User: What is the target, and where does this minibinder sit on it? Here are the starting sequences.

Target: MRTYACLLASLLCFAACQQPAKQPSASQDTTATATPLTQRTAFYTQLKGMLAGQPVTMQLIRYGNAQYEGWYYYDKTGDPIPLYYQQDSSGQITLVENSDPDENQFFTGKLTDDGHFKGIWKGSRQFEFDFQEDKKDAVLFDVFSFSDSANLFYNDPRSPMALASAGIVWPVGGADEAALAVVRQFIGQGLNNPDSIVKAPVDSFLLQYKQNRDEVDTNELKSGMGASWNWNAETRTRIVWNQYPLLVLESASYEFTGGAHGNYGSIFSVIDLSRKKVLKPADVFKPGYEKAIGQALEASFRKKYKVPAGEALSDGFLFEKNIRPNDNFFITSKGVTFCYTPYEIAAYVFGQINLFVPFNDVKDFVNEAYLQ

Binder: MKKMEKELEKFVKEFMKDPDMPTERQRKILELILEELEELKEGGEEELVEIVVEQLMKFLKNMRKKKKKKKK

This is the structural model for those sequences.
Amino acid sequence: MRTYACLLASLLCFAACQQPAKQPSASQDTTATATPLTQRTAFYTQLKGMLAGQPVTMQLIRYGNAQYEGWYYYDKTGDPIPLYYQQDSSGQITLVENSDPDENQFFTGKLTDDGHFKGIWKGSRQFEFDFQEDKKDAVLFDVFSFSDSANLFYNDPRSPMALASAGIVWPVGGADEAALAVVRQFIGQGLNNPDSIVKAPVDSFLLQYKQNRDEVDTNELKSGMGASWNWNAETRTRIVWNQYPLLVLESASYEFTGGAHGNYGSIFSVIDLSRKKVLKPADVFKPGYEKAIGQALEASFRKKYKVPAGEALSDGFLFEKNIRPNDNFFITSKGVTFCYTPYEIAAYVFGQINLFVPFNDVKDFVNEAYLQ
Amino acid sequence: MKKMEKELEKFVKEFMKDPDMPTERQRKILELILEELEELKEGGEEELVEIVVEQLMKFLKNMRKKKKKKKK
């Protein structure tokens, strides 16, 4: 009976696989926000358009505190580039691109009531852009966030303060319910209420802060040590890639609890919506991949950071001569990215290091299920 | 640690004075890492200071070895 139940479940899964996952046409038919993006305090959207004659896709998130974050990629290369919000008072959205080590690039534009993001991309040259919402083949998400603060000393207006915030995306459509459940289980970590999910890490951080009240000498405040007690933490779940069957999520964190500077990093996760699975290295790569992928990663580093031919990577201040694949990776339809957090392979000054390897360079070591 | 930091300062000065070293790229990166090291020391980040100092010493010693081989 248990054997027959497993076989029947396999046959049902096989029948579902033979009928391709239902199109997100229900999400296209929804009034999924009769409210324009310009009137929403929090949202996620996917945008598509042309940049310098090349098709691009952008993931854009606004949190309830009017901060924006995103990723974009050229459709042909499928190599996502992170975008960071530059806060200003102009009423425009400025997103910073750090893809060139010598000079930043910028998207500056406005959202429109009819679902466009329009403006100027500026790098060594300038190009107009006009991206439009396109949620076809994408999981639909709502955005939840929470922020709070705590004073170290309750009755002192000069008290040091901890600030904490968390933001997530929460899947609400655009895939079958079993796939959405895998995404919710991953994001929620055992919790199923998005308001509770964002509140928990904030409350936990502030509780840790308050527990130091018995350890802090008020003379430290007078001696100028009070700045190290201005704690700050942020966590965000962001979207890197959202095109069936792949969903790539970023768990980004920042924390300052004293010392010279904050600590930050991103952890990436790939969900195969058709297989309803969070992918691990063995799902994506064939045995023996570490050497070939490592060599491709070293070539990627040399290209990105303009390392001269013949120079050893350790002569450029990497901790090791070689770059090895870690477990912090994601895939797209076009390749794989490995992410190294500060101090993982180089000093803090290098920041977070993302290295893209096209599948074409390493396809003998990639599971054919992920090669297009 | 203070002994190793003084030794590091000596090796950095020798490396930076050498007209054949550093390359322009190495010089720019080394200057940035030294700025980071000063921030870590001011912030009391003793474990990270140790990591950075040890890696810089390893690098500088290797570069000294490579220069001696080329002179022969």

Advisor: The target is a DUF3298 domain-containing protein from Chitinophaga. The structures and binding outcomes here are all predictions, with no experimental measurements behind them.

The site consists mostly of loops and is rich in aromatic residues, including the target's Phe317, Phe319, Tyr343 and Phe350. It also takes in the acidic Glu311 and Asp315, and a loop bearing Ala260 and His261. The 72-residue binder meets it mainly through its second and third helices. Each trial is compared with the best design so far, called the reference, which at first is the starting design.

User: Should the I29V/L56N variant be considered a downgrade from the reference?

Advisor: Yes, a predicted downgrade. The binder's Ile29, in helix 2, rests against the target's Phe317 and Phe350, and its Leu56, in helix 3, also meets Phe317. The variant cannot be placed reliably, so its contacts are unknown. Valine is shorter and asparagine is polar, so nonpolar cover for these rings probably shrinks, but neither mutation can be blamed alone.

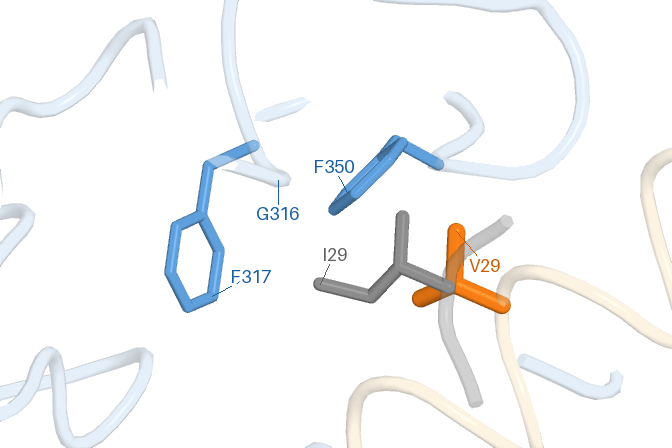
I29V near the target's Gly316, Phe317 and Phe350, with the old side chain in gray, the new one in orange and target residues in blue. Only one of the repeated predictions is pictured each time, with dashes for its possible hydrogen bonds; the description keeps to bonds found in a majority of the models.

User: Is I51L likely to be harmful to binding?

Advisor: No, it is predicted to be neutral. Isoleucine and leucine at this helix 3 position both lie against the target's Phe319. They are equal in size and similarly hydrophobic, which may be why the ring accepts either. The reference stays as it is.

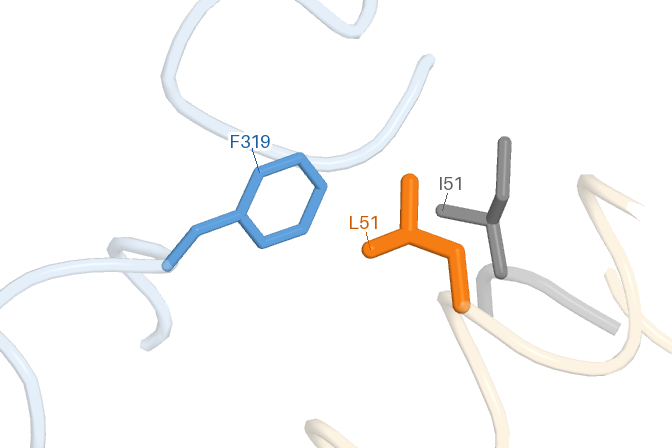
I51L beside the target's Phe319.

User: Does I29E weaken the interaction between binder and target?

Advisor: Yes, it weakens the modelled interaction. Isoleucine offers a hydrocarbon surface to the target's Phe317 and Phe350, whereas the glutamate variant has no dependable bound arrangement. Burying a carboxylate against those rings would probably strip away its water with little in return.

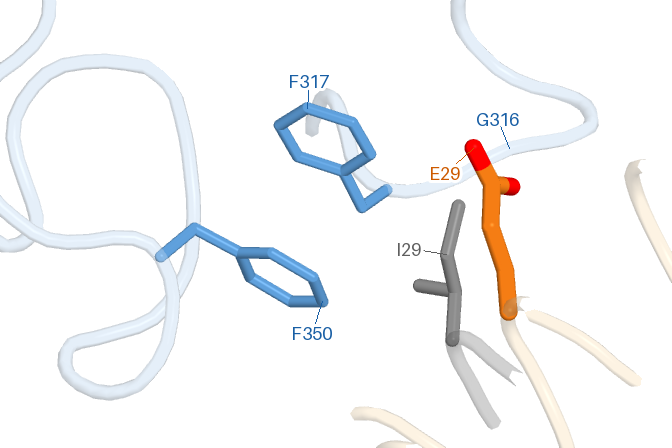
I29E with the target's Gly316, Phe317 and Phe350.

User: Is the opposite charge, I29K, a downgrade from the reference?

Advisor: Yes, it is computed to be a downgrade too. Again the complex is too uncertain to show what replaces the contacts with the target's Phe317 and Phe350. Since both charges fare poorly, the likely problem is putting any charge on this nonpolar patch. The binder keeps Ile29.

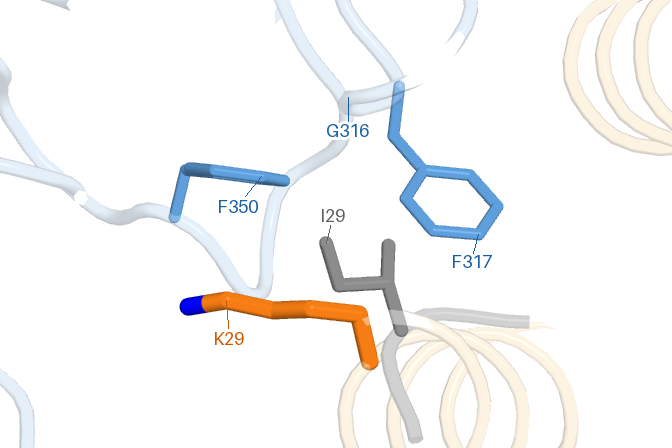
I29K with the target's Gly316, Phe317 and Phe350.

User: Is L40Q likely to harm binding?

Advisor: Yes, the prediction is that it does harm. The binder's Leu40, in helix 2, leans on the target's His261, and with glutamine there is no trustworthy placement. A polar amide may be a poor substitute for leucine's nonpolar surface, so this could reflect lost packing. Leu40 stays.

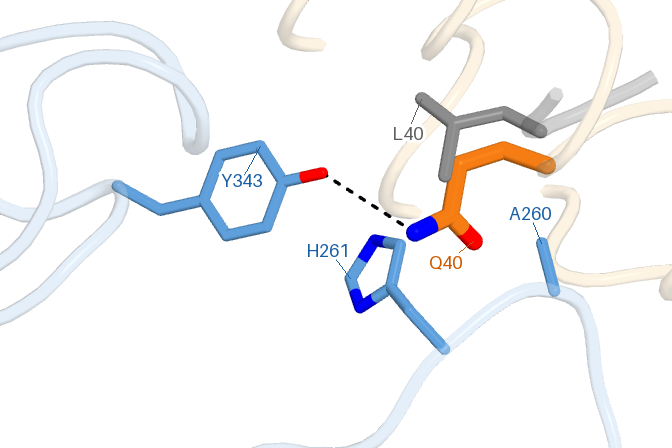
L40Q near the target's Ala260, His261 and Tyr343.

User: Does L48H/I51L weaken the interaction?

Advisor: No, the interaction is predicted to tighten, and this variant becomes the reference. Both positions are in the binder's helix 3. His48 lies against the target's Tyr343, as leucine does before the change, while Leu51 keeps the contact with Phe319 and also reaches Tyr343. Elsewhere, the binder's Gln55 gains a hydrogen bond to the backbone of the target's Phe317. The binder's Glu36 stops packing against Tyr343, and its Leu56 leaves Phe317.

Because I51L alone is neutral, the gain probably comes from His48 or from the pair together. Histidine's flat, polar ring is a plausible partner for a tyrosine.

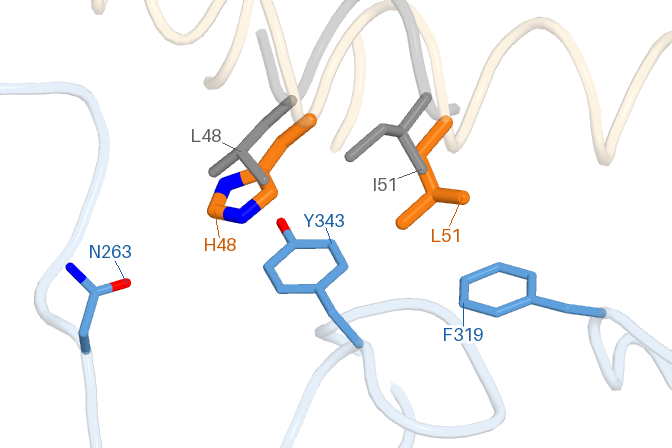
L48H/I51L with the target's Asn263, Phe319 and Tyr343.

User: Should L40R count as a downgrade from this new reference?

Advisor: Yes, a large predicted downgrade. The binder's Leu40 now only grazes the target's Ala260, His261 and Tyr343, and the arginine variant cannot be positioned with any certainty. Such light contacts do not explain so large a loss. Taken with L40Q, it suggests that longer, polar side chains suit this spot poorly.

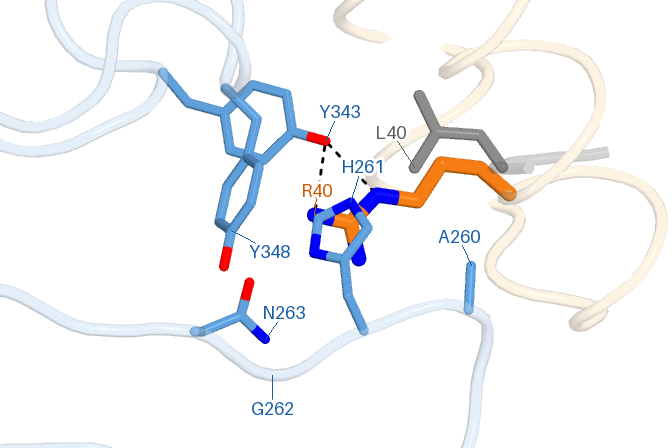
L40R among target residues including Ala260, His261, Tyr343 and Tyr348.

User: Is L32S likely to be harmful?

Advisor: Yes, it is expected to hurt binding. The binder's Leu32, in helix 2, sits against the target's Val349, and serine still touches that residue. Being small and polar, though, serine probably buries much less of the valine. A contact can persist while losing much of its value, and the reference keeps leucine.

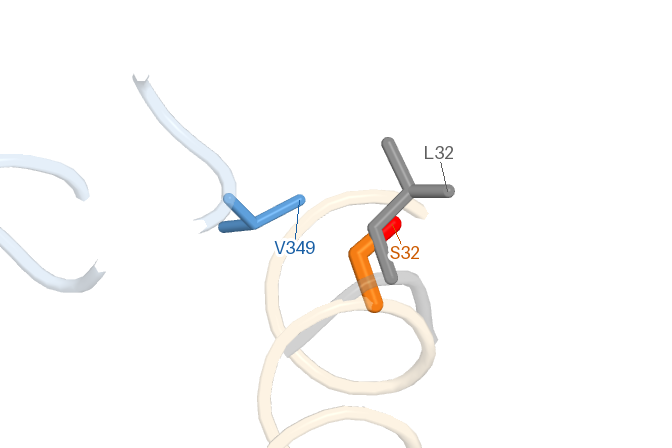
L32S beside the target's Val349.

User: Does N62S loosen the binder's hold on the target?

Advisor: No, the modelled hold tightens, and Ser62 is carried forward. In the reference, the binder's Asn62 in helix 3 hydrogen-bonds to the target's Asp315, and serine does the same. The contacts therefore do not explain the gain. Possibly the shorter side chain gives up less freedom when it makes that bond.

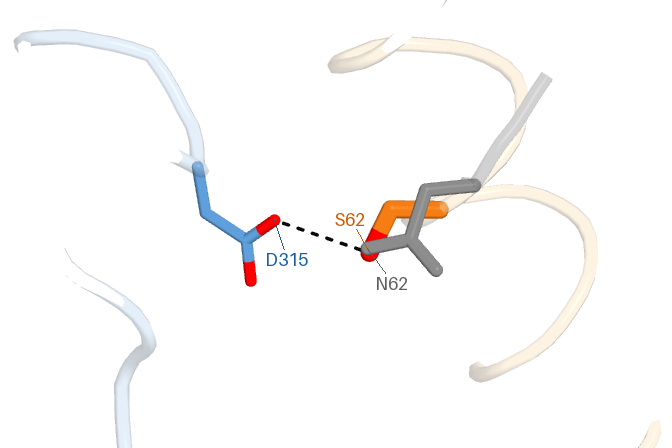
N62S beside the target's Asp315.

User: With Ser62 in place, is I29E a downgrade from the reference?

Advisor: Yes, and the computed loss is large. The binder's Ile29 now nestles against the target's Gly316 as well as Phe317 and Phe350, while the glutamate variant yields no convincing complex. None of those target residues has a side chain that could balance a buried negative charge, which probably accounts for the result.

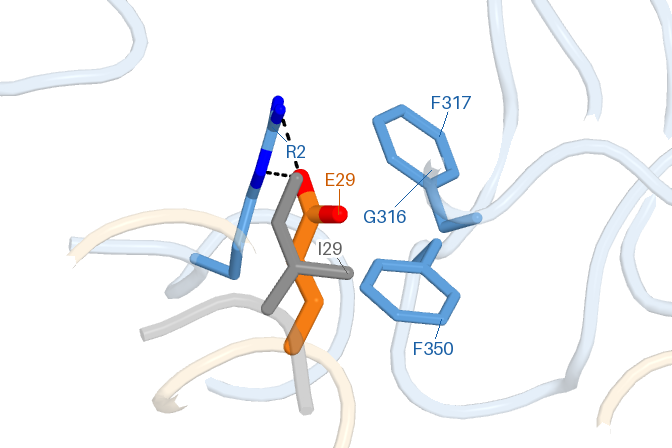
I29E near the target's Gly316, Phe317 and Phe350.

User: Is Q55H likely to be harmful to binding?

Advisor: No, it is predicted to be highly beneficial, and it joins the reference. The binder's Gln55, in helix 3, touches the target's Phe319 and hydrogen-bonds to the backbone of Phe317. Histidine keeps the Phe319 contact but bonds to the backbone of Gly316 and Leu318 instead. The binder's Gln26 also recovers a hydrogen bond to the backbone of the target's Asp315, seen in the starting design.

Histidine can donate a hydrogen bond at one ring nitrogen and accept at the other. That rigid arrangement may pin the target loop better than a flexible glutamine does.

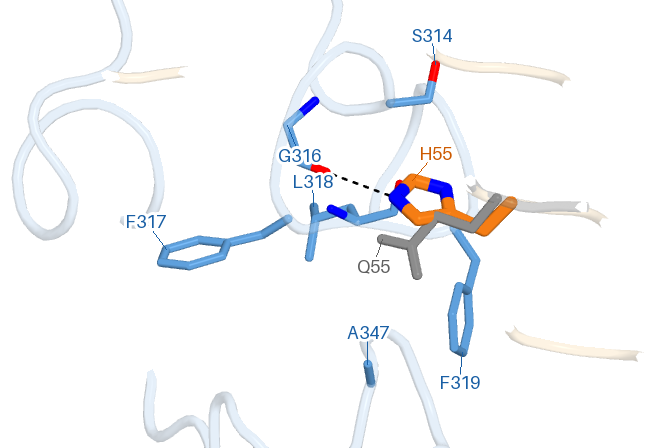
Q55H with target residues including Gly316, Phe317, Leu318 and Phe319.

User: Does I33L/E45M weaken the interaction?

Advisor: No, the predicted interaction is essentially unaffected, and neither mutation is kept. At binder position 33, in helix 2, leucine meets the target's Phe350 just as isoleucine does. The binder's loop residue Glu45 touches the target's Ala260 and hydrogen-bonds to its backbone, whereas methionine gives up that bond and lies along Gly259, Ala260 and His261. Broader packing may offset the lost bond, though the effects of the two mutations cannot be separated.

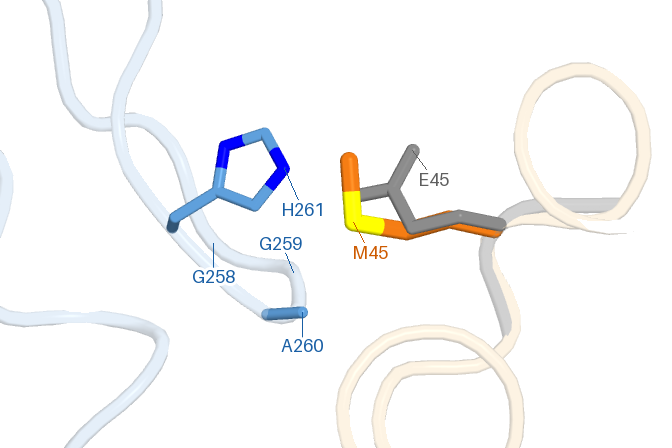
E45M along the target's Gly258, Gly259, Ala260 and His261.

User: Is I29E a downgrade now that the reference carries His55?

Advisor: Yes, still a severe downgrade in the prediction. Isoleucine covers the target's Gly316, Phe317 and Phe350, and no reliable contacts can be assigned to glutamate. The hydrogen bonds from the binder's His55 apparently cannot make up for a charge on this patch.

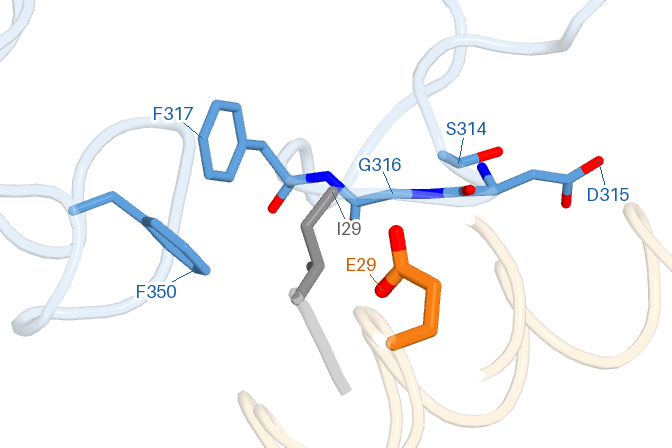
I29E, laid onto the earlier design's pose, with the target's Ser314, Asp315, Gly316, Phe317 and Phe350.

User: Is K41R likely to do any harm?

Advisor: No, it is expected to be neutral. Neither lysine nor arginine at this helix 2 position makes lasting contact with the target. The positive charge is also preserved, so there is probably little for the interface to respond to. The reference keeps Lys41.

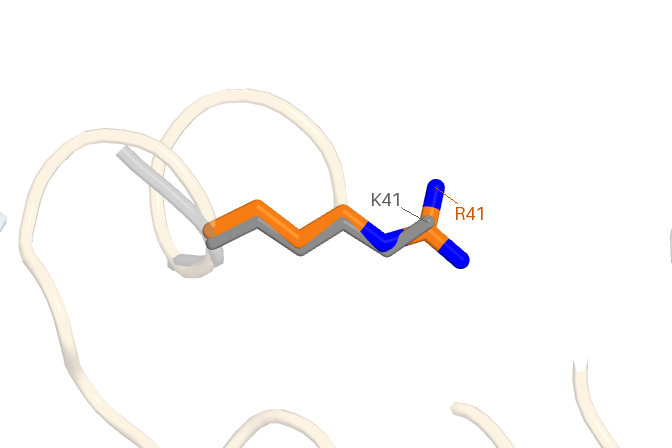
K41R, with no target residue close enough to be drawn.

User: Does D18N/I29E weaken the interaction?

Advisor: Yes, it greatly weakens the computed interaction. The binder's Asp18 lies in a loop and has no consistent contact with the target, while its Ile29 meets the target's Gly316, Phe317 and Phe350. Where the variant sits is uncertain. I29E alone causes a large loss from this same reference, so it is probably responsible, and the effect of D18N by itself is unknown.

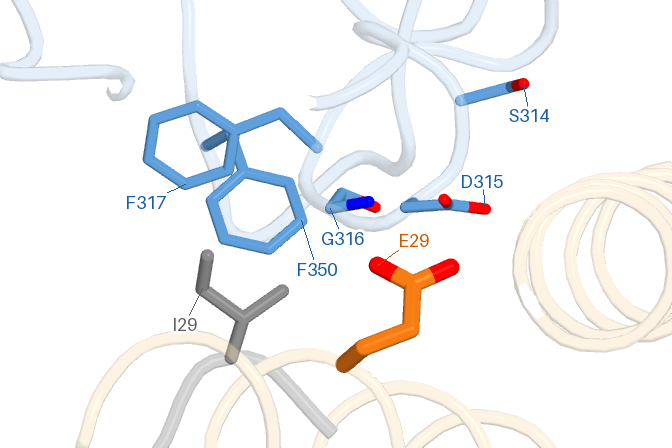
I29E in the D18N/I29E variant, laid onto the earlier design's pose, with target residues including Gly316, Phe317 and Phe350.

User: Which design is best overall?

Advisor: The one carrying L48H/I51L/Q55H/N62S. It is predicted to be far better than the start, and its interface is modelled with confidence.

Its sequence is: MKKMEKELEKFVKEFMKDPDMPTERQRKILELILEELEELKEGGEEEHVELVVEHLMKFLKSMRKKKKKKKK

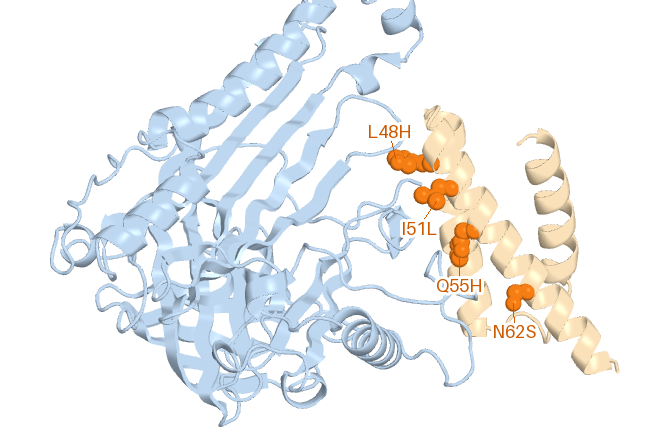
The whole final complex, with the target in pale blue, the binder in pale orange and the side chains that differ from the start as orange spheres.

User: What does this target want from a binder?

Advisor: On the binder's helix 2, the predictions favor sizeable aliphatic side chains: Ile29 against the target's Gly316, Phe317 and Phe350, Leu32 against Val349 and Phe350, and Ile33 against Phe350. Polar contacts flank them, with the binder's Arg25 and Gln26 engaging the target's Glu311, and its Glu36 bonding to Tyr343 and the backbone of Tyr348 and Val349. No trial tests these polar positions.

On helix 3, they favor His48 with Leu51 at the target's Tyr343 and Phe319, and especially His55, which bonds to the backbone on either side of the target's Phe317. The binder's Ser62 is preferred to asparagine at the target's Asp315, while its Lys58 and Lys66, also untested, form salt bridges with Glu320 and Asp315 respectively.

The predictions argue against either charge at binder position 29, a small polar serine at 32, and glutamine or arginine in place of Leu40. They favor keeping the target's nonpolar patch under hydrophobic cover and directing polar groups toward its loop backbone and acidic side chains.